The target was a bacterial 2,5-dichloro-2,5-cyclohexadiene-1,4-diol dehydrogenase.

Target sequence: MTAVHYEDMRNKVALVTGAASGIGEACARQFAAQGCRLLLMDRDEERLHGLSQALGAIAAPGSVTDEATVSAAVDSCLRHFGGLDYAVNSAGVAGAPAAIAETTLDAWQEVININLTGVFLCLKHQLRVMQAAGSGAIVNIASGAGVIATPHLSPYCASKHGVLGLTRTAAMELATGGVRINAVLPGSTQTPMLEASLQQGPQLEKMILASIPCGRMGSAEEIAAAALWLCSSQASYVNGHSLVVDGGTLCR

Starting nanobody, numbered sequentially along the chain: EVQLVESGGGLVQPGRSLTLSCAASGFTVSENIMGWYRQAPGKQRELVAAIFKDLTDYADSVKGRFTISRDNAKNSIYLQMNSLRPEDTALYYCARFLPVDVHGLLPVWGQGTQVTVSS

Backbone model:
């Protein structure tokens, strides 16, 4: 919880999807601490309203899979704040594990629609506003699953690989336009869902920790810190990048 | 196709031993966190033992009596159960854990093999 100050973020406008929990919530809180004006999106309307009230943010409940909802959220940034400077696209689901041959089309479509199509829709409308303004920074929350195989999670794996493709493509399209688009690839991150699972099988925590080179899970706050840095002027020469934040898991 | 097939269960007297086997196909056991769960009638499933690379760990109730091991050539794990007690009676499951990034661990189970310890 080291306080890093980005003076140039003061009064800037940030949009965060998946904002009601986990990495998205941590991003929202850190943008608020920098003095950003915020619009927050999440399907969980109750948790979203609680967070938005606490941070003085505008709540935009709904799914990233609904283009009208995404478009309206971006337009709301323009109406209420006059623009959009930063976006963090953090909405996602893992899906139920199954071998590829046993994965139903419905299960596949659910994950693809949220993790990949949702990021596309968010990029489409965020870039419309940022390109017109000639400035902006977007961070897509991907995963280590975007660069390695994840058996039994094929829709998740495919969606996260696809997010990196979207990131690089958008970065090249906007390369001279003052808009940067990057991705963060988190490793194992401590979340309330994981903590509940570990209470029922505490021997597994040792195995997870042993699988991570630095010996611990990351925090949502550590992932959010990377996302904010990528949005900041300190990362002005970073574009199209897939930044791994995983305690060394992938490099060994 | 991914499968976990448990075998080796049965009816045994207290104080005796059993070895459970789990043959895996469709993935490599040495590259995964593997374990054994058990579920007694009317109880929740509980983790009994886990193995990853050279690391093993055990539930307190079985420590010193049960041993998990792995045979990479046969793509299998085993549970050696010594000094069995009536409270070890349960359906025993082989499990593979999927250590997903932010979404936690997702165990994938076999069908289970019954161990009954009674006089």

All structures and effects on binding were computed predictions, not measurements.

The first mutant changed the binder's aspartate 101 to glutamine in CDR3, and predicted affinity held steady. Asp101 had hydrogen-bonded to the target's Ser143 and Tyr156, whereas glutamine rested against target Pro186. Those bonds were apparently replaceable here, but the starting design remained the running best.

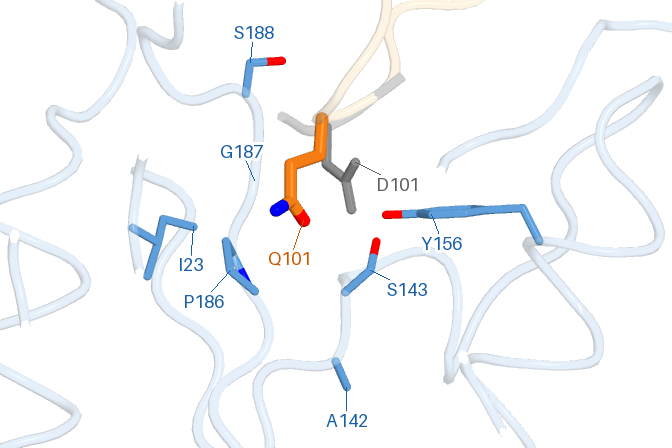
Aspartate 101 to glutamine, with the old side chain gray, the new one orange and target residues, including Ser143, Tyr156 and Pro186, blue. Each close-up shows one of several predicted models, with close polar atoms joined by dashes; the text counts only contacts that most of the models share.

Mutating alanine 50 to tryptophan in CDR2 made the nanobody less likely to bind, by the model. Alanine's methyl group had sat against target Met207, and the mutant could not be placed reliably. There was probably no room for an indole ring.

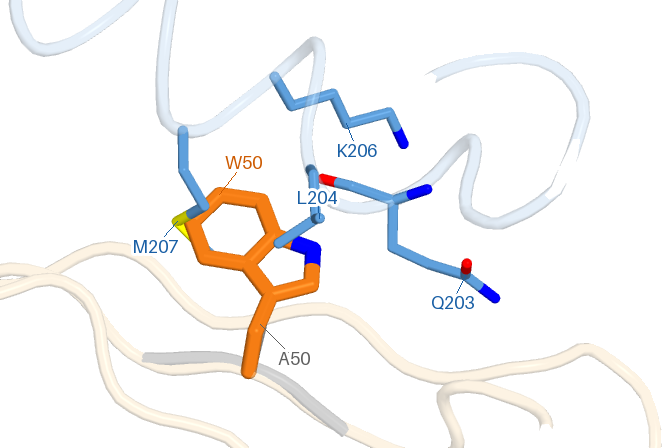
Alanine 50 to tryptophan, overlaid on the earlier pose near target Gln203, Leu204 and Met207.

Next, leucine 98 to alanine was paired with leucine 105 to lysine in CDR3, and predicted affinity fell. Leu98 had only grazed target Pro151, while Leu105 had lain against target Leu204 and Ile208. No convincing complex emerged. A charge on that greasy patch was a plausible cause, though neither mutation was tested alone.

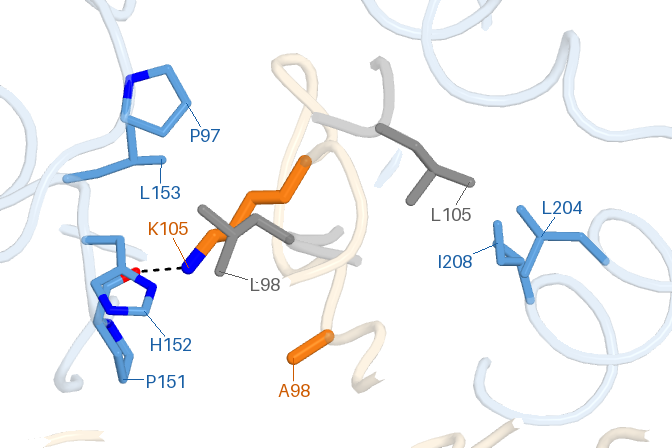
Leucine 98 to alanine and leucine 105 to lysine, with target Pro151, Leu204 and Ile208.

With phenylalanine 52 to tyrosine in CDR2, predicted affinity rose. The ring kept its contacts with target Met207 and Ser211 and reached Ala210 on the same helix. In CDR3, Arg96 gained a hydrogen bond to the backbone of target Pro151, while Leu98 and Val100 met target Leu153 and Tyr156, respectively. The benefit may therefore have come from better seating overall. This mutant became the running best.

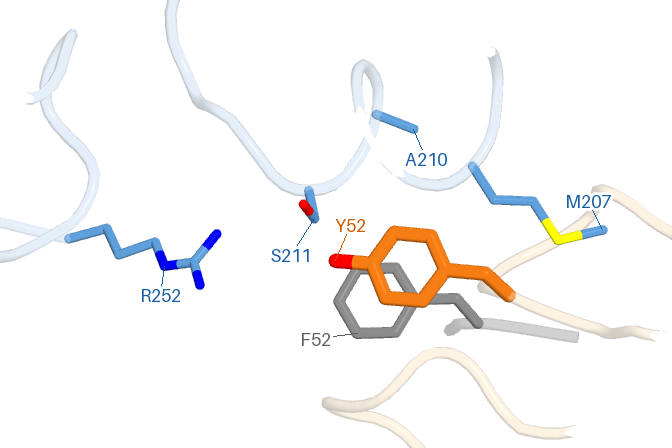
Phenylalanine 52 to tyrosine, beside target Met207, Ala210 and Ser211.

Changing valine 108 to threonine in CDR3 lowered predicted affinity. Valine had touched target Pro97 and His152, but threonine met Pro151 instead and the binder shifted. Its Arg96 lost hydrogen bonds to target Pro151 and His152. Since the two side chains are similar in size, the added polarity was the likely problem.

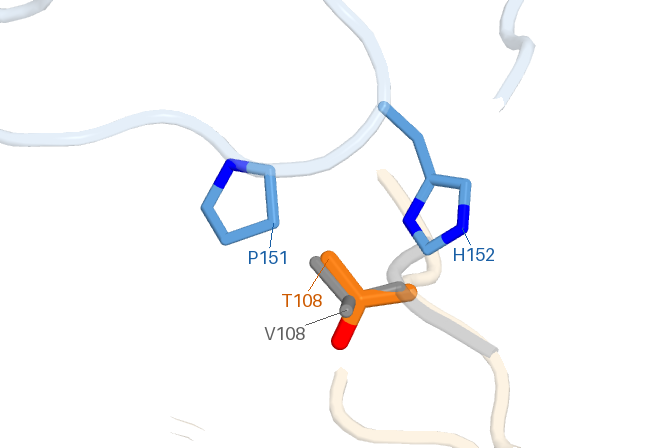
Valine 108 to threonine near target Pro151 and His152, with the old binder overlaid on the new pose.

Proline 107 to alanine, also in CDR3, made binding more likely, by the model. Both residues merely brushed target Pro97, so local contacts did not explain the gain. Elsewhere, binder Val2 reached target Ala99, and the backbones of binder Leu47 and Thr56 hydrogen-bonded to target Gln203 and Lys206. Removing proline's rigid ring may have let the binder settle differently. Ala107 joined Tyr52 in the running best.

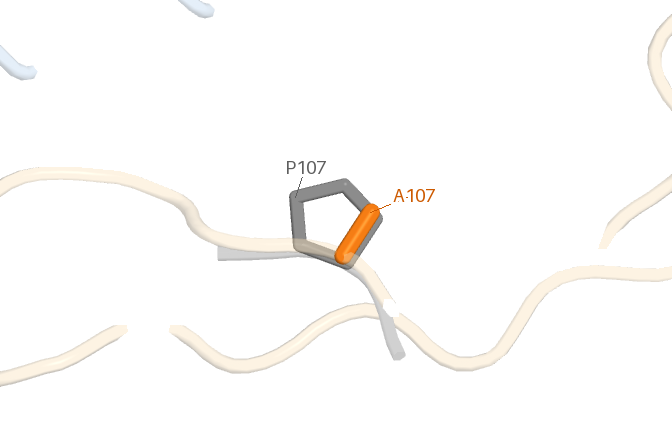
Proline 107 to alanine, with no target residue near enough to draw.

In CDR1, threonine 28 to aspartate left predicted affinity about the same. Neither residue made lasting contact with the target. The backbone hydrogen bonds from binder Leu47 and Thr56 disappeared, suggesting that they had mattered little. The mutation was not kept.

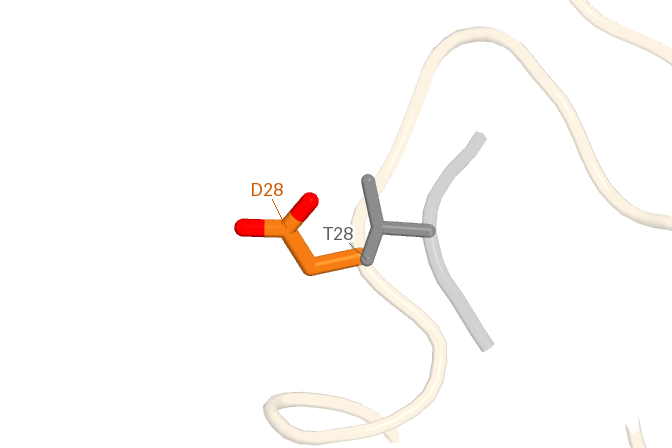
Threonine 28 to aspartate, with no target residue close enough to show.

Reverting tyrosine 52 to phenylalanine made no appreciable difference to predicted affinity. In this background, phenylalanine also reached target Ala210 alongside Met207 and Ser211, and binder Lys53 gained a hydrogen bond to that alanine's backbone. The ring's placement seemed to matter more than its hydroxyl. The running best retained tyrosine.

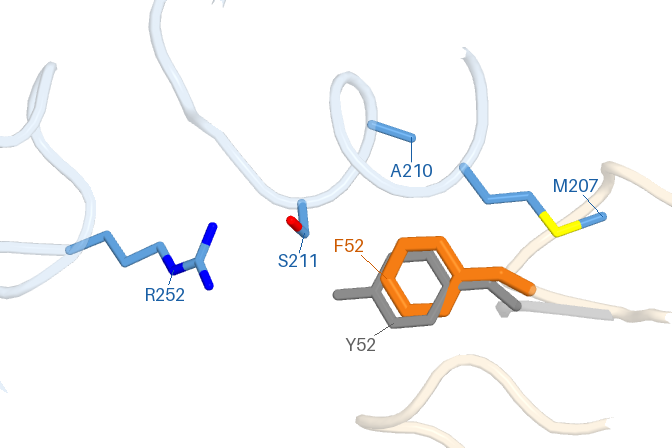
Tyrosine 52 to phenylalanine, beside target Met207, Ala210 and Ser211.

The next mutant combined valine 102 to glutamate with histidine 103 to tyrosine in CDR3, and predicted affinity rose. Glu102 kept valine's contact with target Ile23 and its backbone hydrogen bond to target Thr191, gave up Thr189, and added a hydrogen bond to the Ile23 backbone. Tyr103 preserved histidine's contacts with target Val93, Ala94 and Tyr156, extended to Gly92 and Met193, and hydrogen-bonded to the Gly92 backbone. Both longer side chains apparently reached backbone groups that their predecessors could not, although their contributions could not be separated. Both entered the running best.

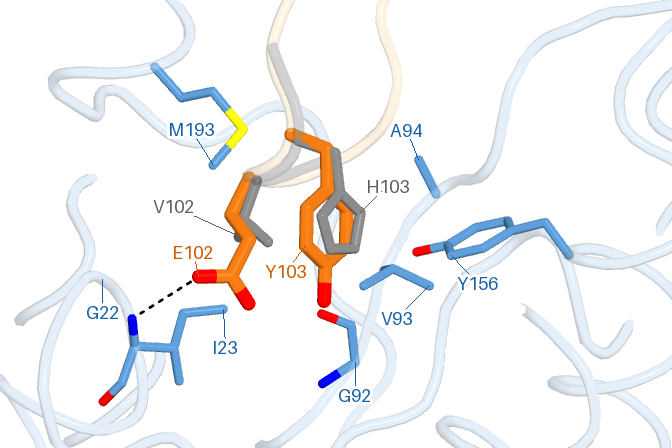
Valine 102 to glutamate and histidine 103 to tyrosine, with target Ile23, Gly92, Tyr156 and Met193.

Tyrosine 103 to phenylalanine, together with alanine 107 to proline, made binding less likely, by the model. Phe103 kept the ring's contacts but had no hydroxyl to bond with target Gly92, and position 107 still only skimmed target Pro97. The missing bond, the restored proline or both could have been responsible.

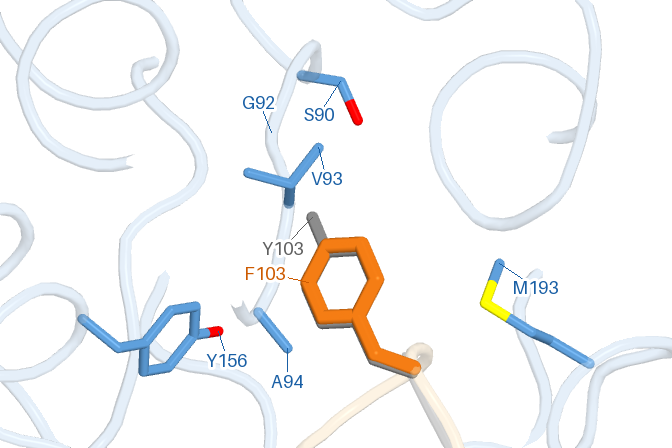
Tyrosine 103 to phenylalanine, among target Gly92, Val93, Ala94, Tyr156 and Met193.

When aspartate 57 to glutamine in CDR2 accompanied glutamate 102 to aspartate in CDR3, predicted affinity dropped. Gln57 traded target Lys206 for Gly201 and added a hydrogen bond to the backbone of its existing partner, Gln203. Asp102 touched target Ile23 and Thr189 but lost the hydrogen bonds to Ile23 and Thr191. Aspartate may have been too short, though a cost at position 57 could not be excluded.

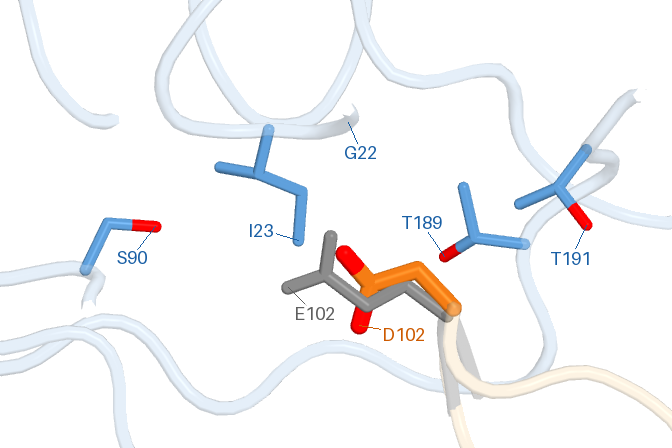
Glutamate 102 to aspartate, near target Ile23, Thr189 and Thr191.

After proline 99 to valine in CDR3, predicted affinity was essentially unchanged. Valine kept the contact with target Ile208 and added Ser188, but binder Leu105 left target Leu204 and Ile208 for Ser197. Gains and losses may have cancelled, and Pro99 stayed.

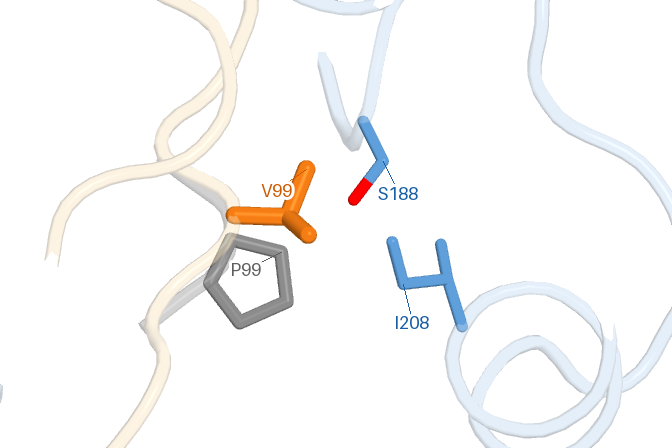
Proline 99 to valine, with target Ser188 and Ile208.

Leucine 106 to tryptophan in CDR3 sent predicted affinity sharply down. Leucine had rested on target Pro97, whereas tryptophan lay against Leu204. Binder Arg96 and Glu102 lost their hydrogen bonds to the target backbone, and binder Val108 lost Pro97. The bulky ring probably disturbed the fit along much of the loop.

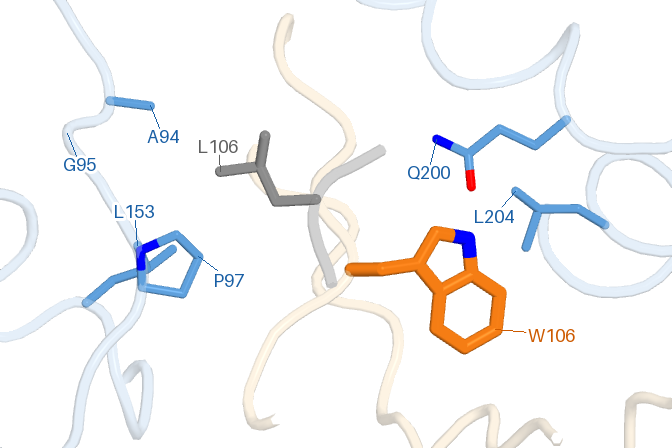
Leucine 106 to tryptophan, with target Pro97, Leu153 and Leu204.

Tyrosine 52 to phenylalanine was tried again, now with Glu102 and Tyr103 in the binder, and the mutant was about as likely to bind, by the model. Either ring contacted target Met207, Ala210 and Ser211, again suggesting a dispensable hydroxyl. The running best was unchanged.

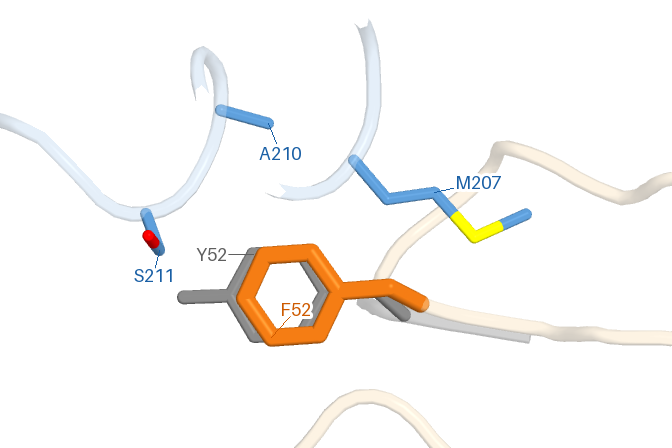
Tyrosine 52 to phenylalanine, against target Met207, Ala210 and Ser211.

Combining leucine 55 to tryptophan in CDR2 with valine 100 to leucine in CDR3 made the nanobody far less likely to bind, by the model. Leu55 had touched target Met207, and Val100 had nestled against target Leu153 and Tyr156. The mutant had no dependable predicted placement. Either enlargement could have crowded a snug site.

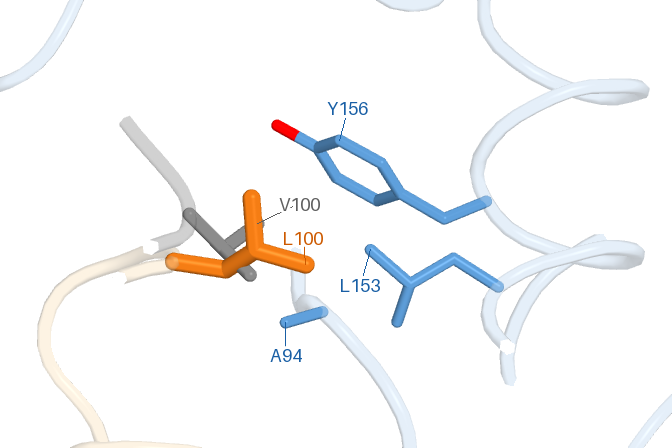
Valine 100 to leucine, overlaid on the earlier pose near target Ala94, Leu153 and Tyr156.

With tyrosine 103 to valine, predicted affinity fell steeply. Valine still touched target Ala94 and Tyr156 but lost Val93, Met193 and Gly92, including the hydrogen bond. Farther away, binder Phe27 lost target His152, and binder Arg96 lost its bonds to Pro151 and His152. The large ring thus appeared to help anchor the whole pose.

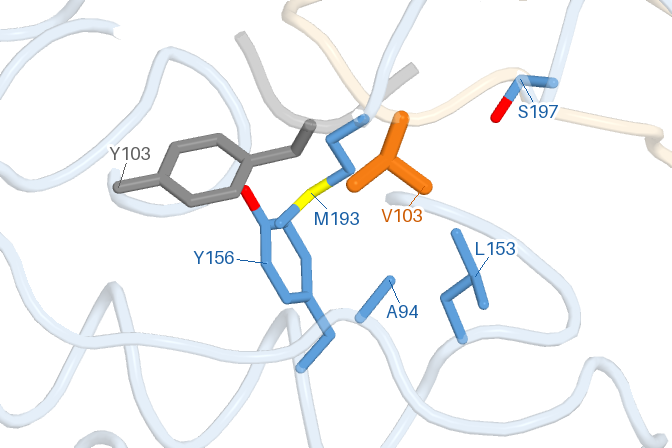
Tyrosine 103 to valine near target Ala94, Tyr156 and Met193, with the old binder overlaid on the new pose.

The overall best design carried phenylalanine 52 to tyrosine, valine 102 to glutamate, histidine 103 to tyrosine and proline 107 to alanine. Its predicted affinity was far above that of the start, and its interface was modelled with confidence.

Final sequence: EVQLVESGGGLVQPGRSLTLSCAASGFTVSENIMGWYRQAPGKQRELVAAIYKDLTDYADSVKGRFTISRDNAKNSIYLQMNSLRPEDTALYYCARFLPVDEYGLLAVWGQGTQVTVSS

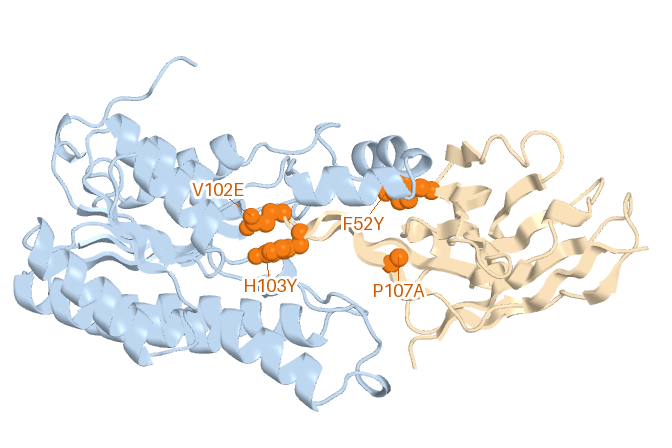
The final complex, with the target pale blue, the binder pale orange and the mutated side chains as orange spheres.

The predictions favored a binder whose CDR3 carried most of the interface. They preferred tyrosine at 103, spanning target Gly92 to Ala94, Tyr156 and Met193, paired with glutamate at 102 reaching the target's Ile23 backbone. Alanine was preferred to proline at 107. Modest hydrophobic side chains suited the surrounding positions: Val100 against target Leu153 and Tyr156, Leu105 against target Leu204 and Ile208, and Leu106 and Val108 against target Pro97. Hydrogen bonds from binder Arg96 to target Pro151 and His152 accompanied the better designs.

Against the target helix bearing Met207, the predictions favored a ring at 52 that reached Ala210, whether tyrosine or phenylalanine, and a small residue at 50. Binder positions 28, 99 and 101 tolerated the replacements tried. The clearest things to avoid were tryptophan at 50 or 106, polar threonine at 108 and a small side chain at 103. Evidence from paired mutations also argued, less firmly, against a charge at 105, a shorter acid at 102 and extra bulk at 55 or 100.